Scientist: A cysteine sits between two asparagines in a loop at this site. The target is an archaeal transcription elongation factor, and the binder is an antibody Fv.

Target: MGRKRRKIIKRTPRPFPKVFSCPLCGATAVRVVHEKKSETATVTCGNCNASAEIPWYPAYSEVDVYTKWYDIVTRGEKPVEAGQG

Starting design: VH: DVQLQESGPSLVKPSQTLSLTCSVTGDSVSKGLWSWIRKFPGNRLEYMGYVLYYGSANYNPSLKSRISITRDTSKNQYYLDLNSVTTEDTATYYCANGSLAYWGQGTLVTVSA VL: DIVLTQSPATLSVTPGNSVSLSCRASQSVDNFLHWYQQKSHESPRLLIKYASELESGIPSRFRGRGRGTRFRLSINSVETEDFGMYFCQQSFLSPTTFGGGTKLEIK

Folding the sequences together gives this model.
Amino acid sequence: MGRKRRKIIKRTPRPFPKVFSCPLCGATAVRVVHEKKSETATVTCGNCNASAEIPWYPAYSEVDVYTKWYDIVTRGEKPVEAGQG
Amino acid sequence: DVQLQESGPSLVKPSQTLSLTCSVTGDSVSKGLWSWIRKFPGNRLEYMGYVLYYGSANYNPSLKSRISITRDTSKNQYYLDLNSVTTEDTATYYCANGSLAYWGQGTLVTVSA
Amino acid sequence: DIVLTQSPATLSVTPGNSVSLSCRASQSVDNFLHWYQQKSHESPRLLIKYASELESGIPSRFRGRGRGTRFRLSINSVETEDFGMYFCQQSFLSPTTFGGGTKLEIK
């Protein structure tokens, strides 16, 4: 549950990985690149060449963009409509 | 082992649609993503785009208005359609997996009147 | 798009000698630079991933190095089956792009 009171978490600063795992090919080769002033960030898998542009908002980090992309591509594999109800 | 094989016409007239099929064995087009690449005379390689396992596609911006990549999971095939071709589209066309580790043998398509 | 410039365009070598091929990127691609060989009438064959990781089944006489914008492929003691085209490919940013190639030919 992403309620505000969870935002009082005092966490030790930890560097997030700059390279994430790819749900499409399994390689740890996904990067997020956001150029300053851009309204989007680019997600790219350095192994399978999957790529997308994901909206970037103030206060976003690379992991936020990666997570949105991850959900997009993994939901595409879930049982969707079309005969399954 | 994964094997890919291109098929389709070797001669296409200008303004027509170039249509190719890639048949995949040893893997499933219901997983990952599947690519098309072409090599022009003079050895210039161009990545054309890919289709994802669930049917969504991503295209090189240089081709976006003319290209379509689709798949048929029941036949374990995926396809390239390139509209409104010109002689500049003469090339050897390759299908390949997402990582470009497995390639088809390539098929030469000539666009000529 | 990220431009990859390969040099030399043609490299003539006597079998048994060693060579080094260059690939330069128009901006940093970190280590997301891969090497392919393409012999006449064949499809490209992946040799090296991530600048230096030798693909399974590729002879150890092939060696890649580099990071950022400058990369080299070395072949120690060139064998007759090594002649053909060599391409670099970057997977750092979409669209993935290839270099113009280096032709390795017998001297």

Colleague: That is the target's Cys48, flanked by Asn47 and Asn49. Numbering runs sequentially along each chain; antibody residues are marked heavy or light, and the rest are the target's. All structures and binding outcomes here are computed estimates, and none has been measured.

Scientist: Heavy Leu33, in CDR-H1, rests on Cys48 and Ala50. What does heavy Leu33Tyr do?

Colleague: The mutant is predicted to bind far worse, and no reliable pose emerges. The ring is probably too bulky to lie against these small residues.

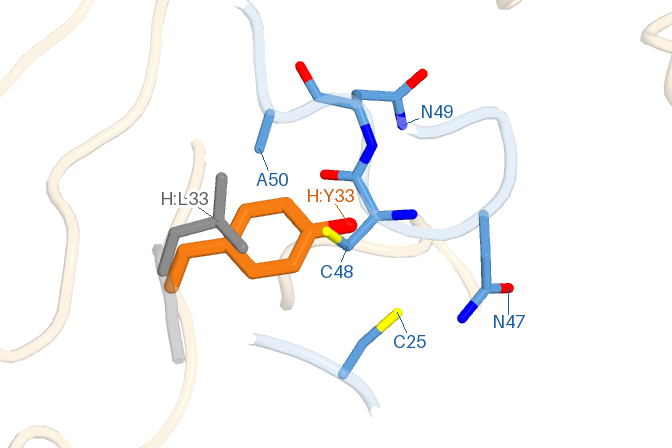
Heavy Leu33Tyr laid onto the earlier pose near Cys48 and Ala50, with the old side chain gray, the new one orange and target residues blue. In every panel, a dashed line is a polar contact in that particular model; some don't hold up in repeat predictions, and the text doesn't count them.

Scientist: And heavy Leu33Ile, against that same pair?

Colleague: Computed binding goes down. Isoleucine still meets Cys48 and Ala50, so the contacts don't explain it; branching nearer the backbone may fit less comfortably.

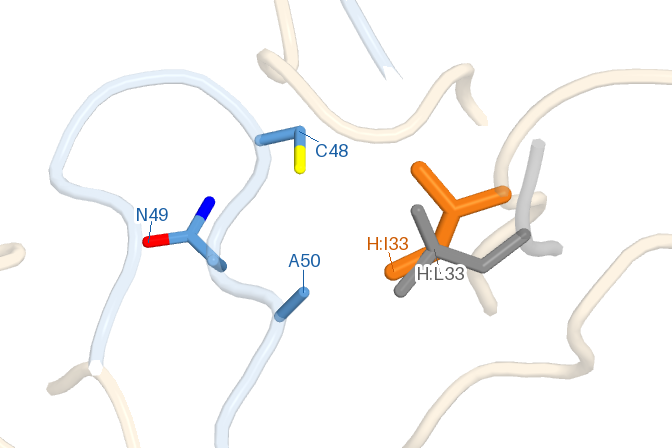
Heavy Leu33Ile beside Cys48, Asn49 and Ala50.

Scientist: Light Phe92, in CDR-L3, lies against Arg31 and hydrogen-bonds to it through its own backbone. What about light Phe92Leu?

Colleague: It is predicted to bind far worse, with no dependable placement on the target. An aromatic face can stack against arginine's charged group, which leucine probably cannot imitate.

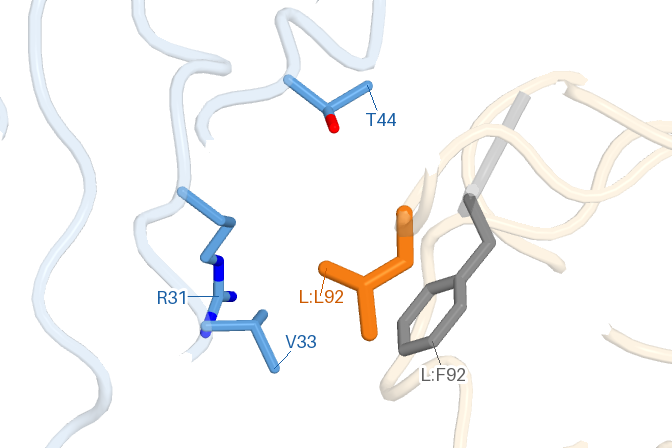
Light Phe92Leu near Arg31, Val33 and Thr44.

Scientist: Heavy Tyr53, in CDR-H2, touches Leu24, Gly76 and Glu77 and hydrogen-bonds to the backbone of Val73. How does heavy Tyr53Trp fare?

Colleague: Computed binding goes up, making this the best design so far. Tryptophan keeps the Val73 bond and lies on Gly76. Its broad ring may cover the end of the target's helix well while still offering a hydrogen-bond donor.

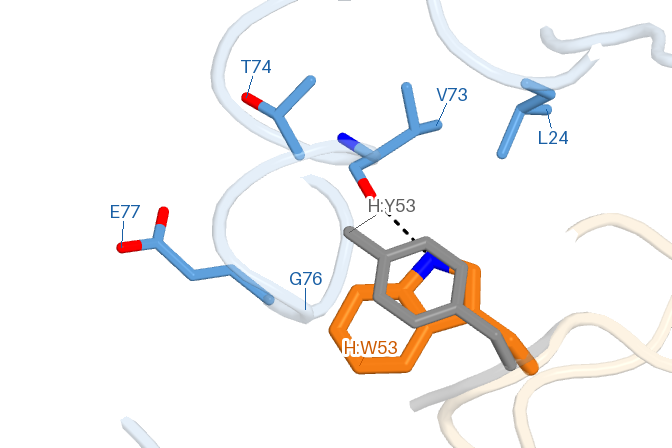
Heavy Tyr53Trp with Leu24, Val73, Gly76 and Glu77.

Scientist: Take heavy Tyr54Phe + heavy Asn58Lys + heavy Ala101Ser + light Tyr50Leu. Heavy Tyr54 touches Val73, Gly76 and Glu77, bonding to the Glu77 backbone. Heavy Asn58 bonds to the Ser51 backbone, light Tyr50 bonds to Asn47, and heavy Ala101 has no steady contact.

Colleague: This mutant is predicted to bind better, and all four mutations carry forward. Heavy Phe54 stays on Val73 and Gly76, while heavy Lys58 adds packing and a side-chain bond at Ser51. Light Leu50 only grazes Gly46, and heavy Ser101 remains uninvolved. Elsewhere, heavy Leu33 reaches Leu24 and light Gln89 bonds to Asn49. Fuller contact with Ser51 may help, but this mutant cannot apportion the credit.

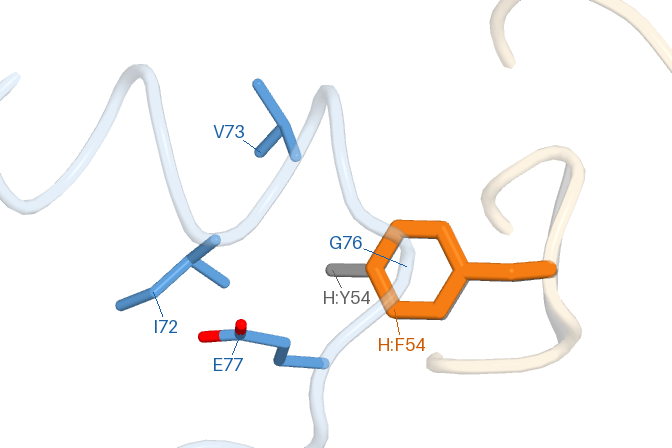
Heavy Tyr54Phe beside Ile72, Val73, Gly76 and Glu77.

Scientist: What about heavy Leu33Met + heavy Leu52Asn + heavy Phe54Tyr + light Leu50Tyr? Both heavy leucines touch Leu24, with heavy Leu33 also on Cys48 and Ala50. Heavy Phe54 covers Val73 and Gly76, and light Leu50 skims Gly46.

Colleague: Computed binding goes down sharply, and the complex has no trustworthy pose. Disturbing the nonpolar cover of Leu24 could contribute, though no single mutation can be blamed.

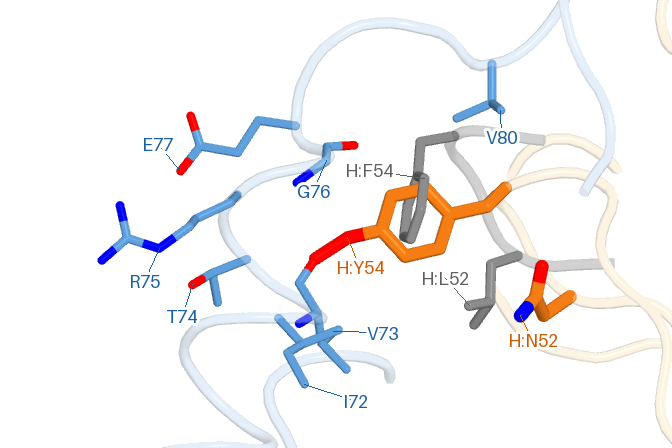
Heavy Phe54Tyr and heavy Leu52Asn near the target stretch from Ile72 to Glu77.

Scientist: Light Gln89, in CDR-L3, hydrogen-bonds to Asn49. What happens with light Gln89Lys?

Colleague: Computed binding is about the same, so glutamine stays. Lysine hardly reaches Asn49, but light Thr96 picks up a bond to it, perhaps compensating.

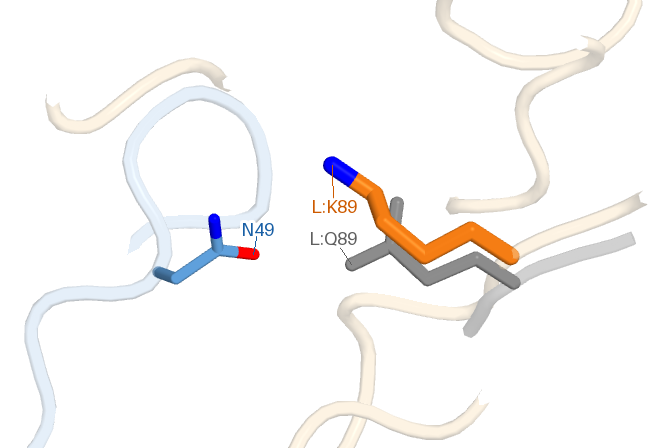
Light Gln89Lys beside Asn49.

Scientist: Consider heavy Phe54Tyr + light Leu50Tyr + light Leu93Gln + light Ser94Ala. Heavy Phe54 sits on Val73 and Gly76, light Leu50 brushes Gly46, light Ser94 brushes Ser51, and light Leu93 has no lasting contact.

Colleague: The combination is predicted to bind far worse. Heavy Tyr54 keeps its neighbors, light Tyr50 regains Asn47, light Gln93 grazes Thr44, and light Ala94 grazes Thr44 and Ser51. Heavy Trp53 gains Glu77 but loses its Val73 bond and a contact with Arg75, while heavy Lys58 loses its bond to the Ser51 side chain. Those indirect losses may outweigh the gains.

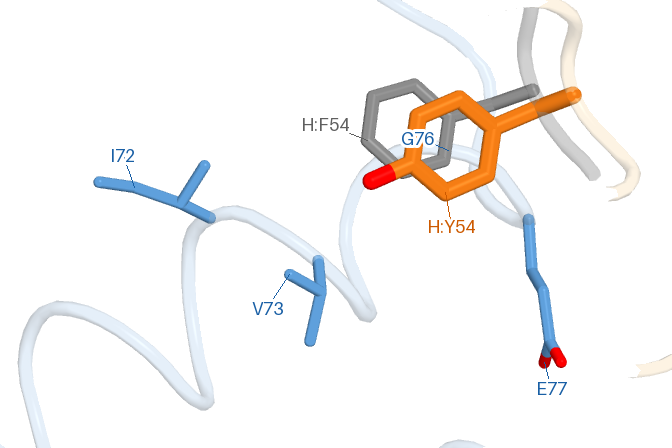
Heavy Phe54Tyr with Ile72, Val73, Gly76 and Glu77.

Scientist: Heavy Leu100, in CDR-H3, only just reaches Asn49. How about heavy Leu100Phe?

Colleague: It is predicted to bind about as well, and leucine is kept. The ring settles against Asn49 and heavy Phe54 picks up Glu77, but the added contact apparently counts for little.

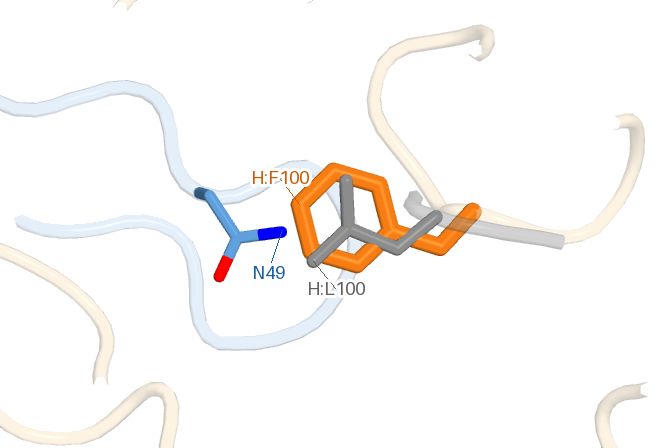
Heavy Leu100Phe next to Asn49.

Scientist: Heavy Leu33 now touches Leu24, Cys48 and Ala50. What does heavy Leu33Phe give?

Colleague: Computed binding goes far down, without a credible pose. Tyrosine did likewise, which suggests that ring bulk is the trouble, with or without a hydroxyl.

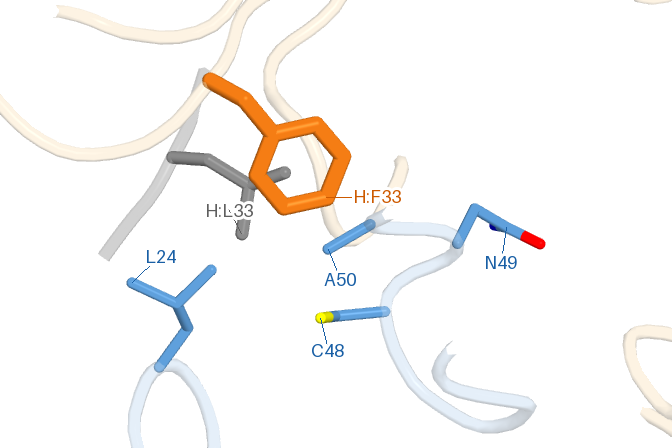
Heavy Leu33Phe among Leu24, Cys48, Asn49 and Ala50.

Scientist: And heavy Phe54Tyr alone, where the ring rests on Val73 and Gly76?

Colleague: That mutant is predicted to bind worse. Tyrosine keeps both contacts and light Phe92 gains Val33, but heavy Trp53 loses Arg75. The hydroxyl may unsettle the neighboring rings. This isolates a preference for phenylalanine in the current design.

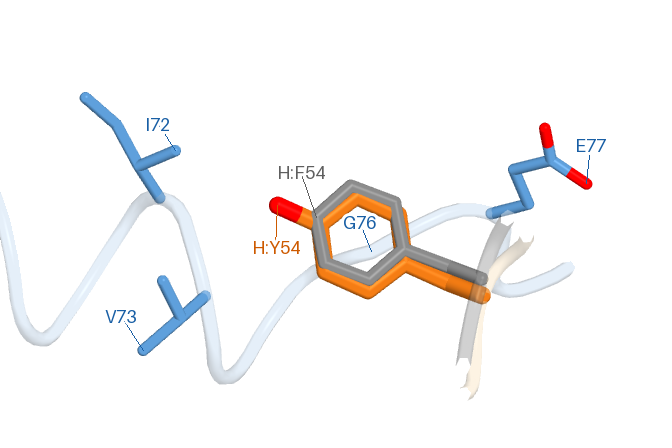
Heavy Phe54Tyr near Ile72, Val73, Gly76 and Glu77.

Scientist: Light Thr96, in CDR-L3, makes only faint contact with Asn49 at this point. What about light Thr96Lys?

Colleague: Computed binding goes down steeply. Lysine presses on Asn49 and bonds to its backbone, but heavy Lys58 loses its bond to the Ser51 backbone. The long, charged side chain may crowd this stretch or repel the other lysine.

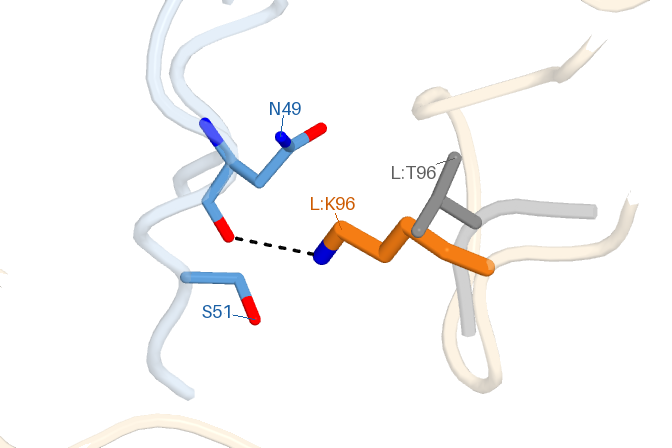
Light Thr96Lys with Asn49 and Ser51.

Scientist: Heavy Ser99, in CDR-H3, lies against Asn47. How does heavy Ser99Tyr do?

Colleague: It is predicted to bind far worse, and its position on the target is uncertain. There is probably too little room for a ring beside the cysteine loop.

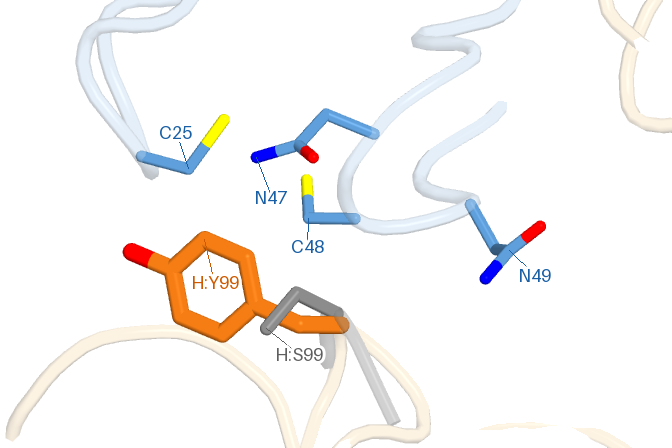
Heavy Ser99Tyr near Cys25, Asn47, Cys48 and Asn49.

Scientist: Take heavy Leu33Ile + heavy Gly98Glu + light Phe92Leu + light Ser94Thr. Heavy Leu33 covers Leu24, Cys48 and Ala50, and heavy Gly98 bonds through its backbone to Asn49. Light Phe92 holds Arg31, and light Ser94 skims Ser51.

Colleague: Computed binding goes down heavily, leaving no reliable pose. Heavy Leu33Ile and light Phe92Leu were each unfavorable alone and may account for it, so the other two mutations cannot be judged.

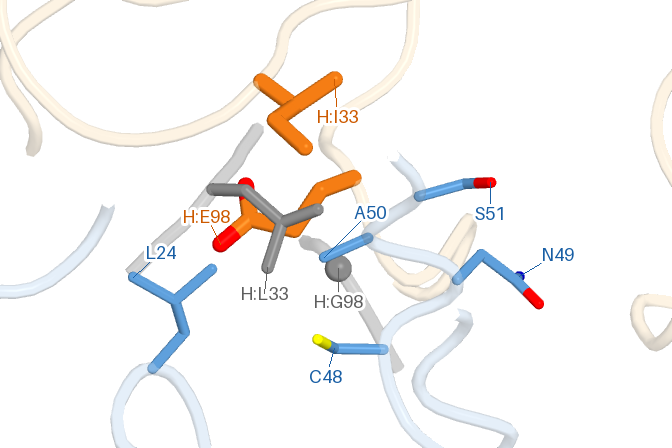
Heavy Gly98Glu and heavy Leu33Ile near Leu24, Cys48, Asn49 and Ala50.

Scientist: What about heavy Trp53Tyr + heavy Phe54Tyr + heavy Lys58Asn + heavy Ser101Ala? Heavy Trp53 bonds to Val73 and covers Thr74, Arg75 and Gly76. Heavy Phe54 touches Val73 and Gly76, heavy Lys58 grips Ser51, and heavy Ser101 has no steady partner.

Colleague: Restoring the starting heavy chain this way is predicted to make binding far worse. Heavy Tyr53 keeps the Val73 bond but packs against Leu24 instead. Heavy Tyr54 touches Val73 and Arg75, bonding to the latter through its own backbone. Heavy Asn58 retains only the Ser51 backbone bond, and heavy Ala101 stays clear. Poorer coverage of the helix end and Ser51 is a plausible cause.

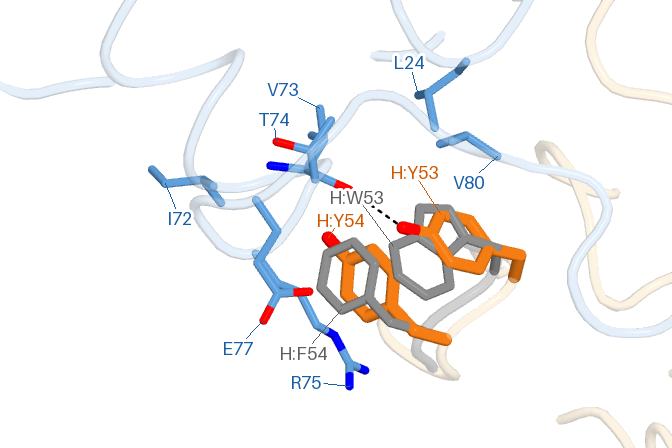
Heavy Trp53Tyr and heavy Phe54Tyr with Leu24, Val73, Thr74 and Arg75.

Scientist: And heavy Leu100Ile, where leucine grazes Asn49?

Colleague: Computed binding is essentially unchanged, so leucine remains. Isoleucine also just brushes Asn49, and heavy Phe54 again gains Glu77. The position seems tolerant of different nonpolar shapes.

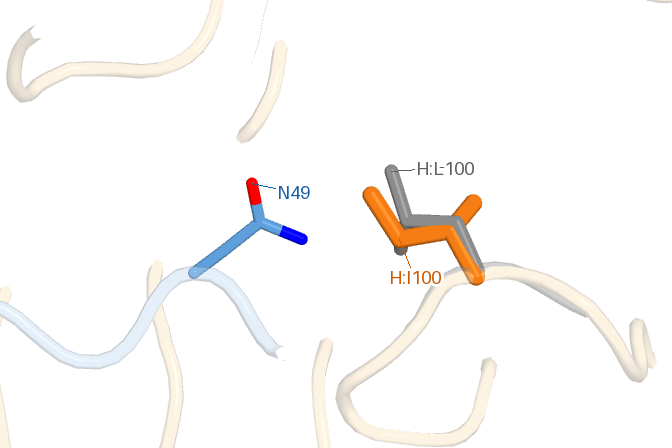
Heavy Leu100Ile beside Asn49.

Scientist: Consider heavy Trp53Phe + heavy Phe54Tyr + heavy Ser99Ala + heavy Leu100Phe. The two rings cover Val73 through Gly76, with heavy Trp53 bonded to Val73. Heavy Ser99 meets Asn47, and heavy Leu100 skims Asn49.

Colleague: This mutant is predicted to bind far worse. Heavy Phe53, lacking a side-chain donor, loses the Val73 bond and rests on Leu24. Heavy Tyr54 stays on Val73 and Gly76, heavy Ala99 brushes Asn47 through Asn49, and heavy Phe100 meets Asn49. Heavy Lys58 loses its bonds to Ser51. The lost anchors probably matter, though the mutations' effects are entangled.

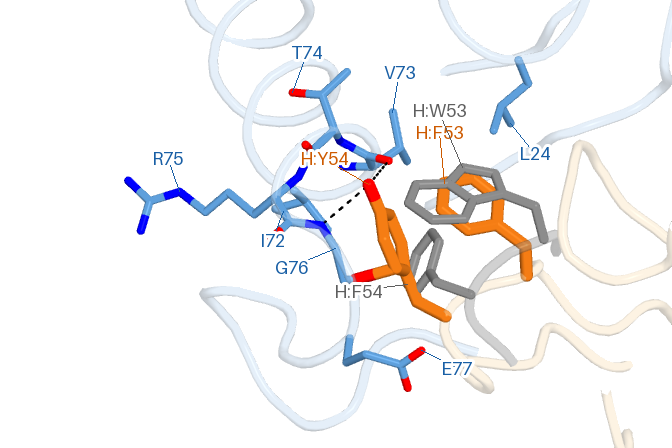
Heavy Phe54Tyr and heavy Trp53Phe near Leu24, Val73 and Gly76.

Scientist: Light Ser91, in CDR-L3, sits against Gly46 and hydrogen-bonds to its backbone. What does light Ser91Gly do?

Colleague: Computed binding goes up, and the mutation is kept. Glycine lightly touches Thr44, Cys45, Gly46 and Asn49, and light His34 bonds to the Gly46 backbone. Meanwhile heavy Leu33 loses Leu24, heavy Gly98 its Asn49 bond, and heavy Ser99 its Asn47 contact. The contacts alone don't explain the gain; removing the side chain may let the target's loop settle more comfortably.

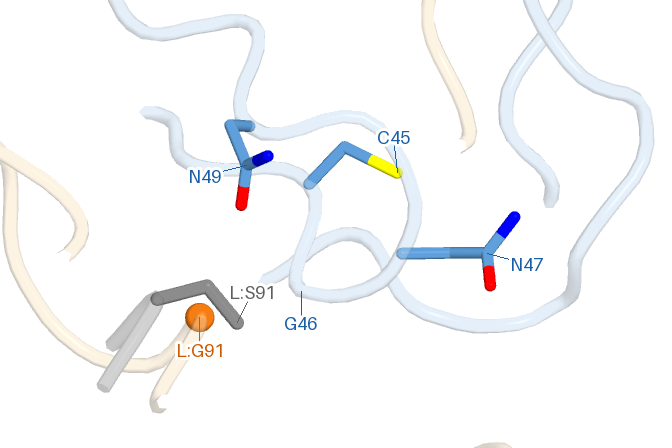
Light Ser91Gly with Cys45, Gly46, Asn47 and Asn49.

Scientist: Which design comes out best overall?

Colleague: That one, combining heavy Tyr53Trp + heavy Tyr54Phe + heavy Asn58Lys + heavy Ala101Ser + light Tyr50Leu + light Ser91Gly. It is predicted to bind far better than the start, with a confidently modelled interface.

Final design: VH: DVQLQESGPSLVKPSQTLSLTCSVTGDSVSKGLWSWIRKFPGNRLEYMGYVLWFGSAKYNPSLKSRISITRDTSKNQYYLDLNSVTTEDTATYYCANGSLSYWGQGTLVTVSA VL: DIVLTQSPATLSVTPGNSVSLSCRASQSVDNFLHWYQQKSHESPRLLIKLASELESGIPSRFRGRGRGTRFRLSINSVETEDFGMYFCQQGFLSPTTFGGGTKLEIK

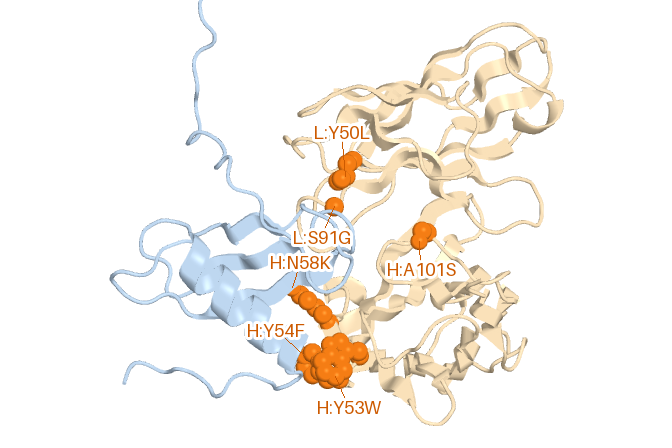
The whole final complex, with the target pale blue, the binder pale orange and side chains that differ from the start as orange spheres.

Scientist: So what does this target want from a binder?

Colleague: At the helix end, the predictions favor heavy Trp53, a broad ring that bonds to the Val73 backbone and covers Thr74 through Gly76, beside hydroxyl-free heavy Phe54 on Ile72, Val73 and Gly76. They favor heavy Leu33 on Cys48 and Ala50, aromatic light Phe92 on Arg31, and glycine at light 91.

Heavy Tyr50 and heavy Lys58 supply hydrogen bonds to Ser51, though neither was changed alone. Heavy Leu52 covers Leu24, light Phe32 lies on Ala29, Arg31 and Gly46, and light His34 and light Thr96 meet Gly46 and Asn49, respectively.

Light 89 and heavy 100 appear tolerant. The predictions argue against isoleucine at heavy 33, tyrosine at heavy 54, leucine at light 92, and especially bulk around the cysteine loop: rings at heavy 33 or heavy 99, or lysine at light 96.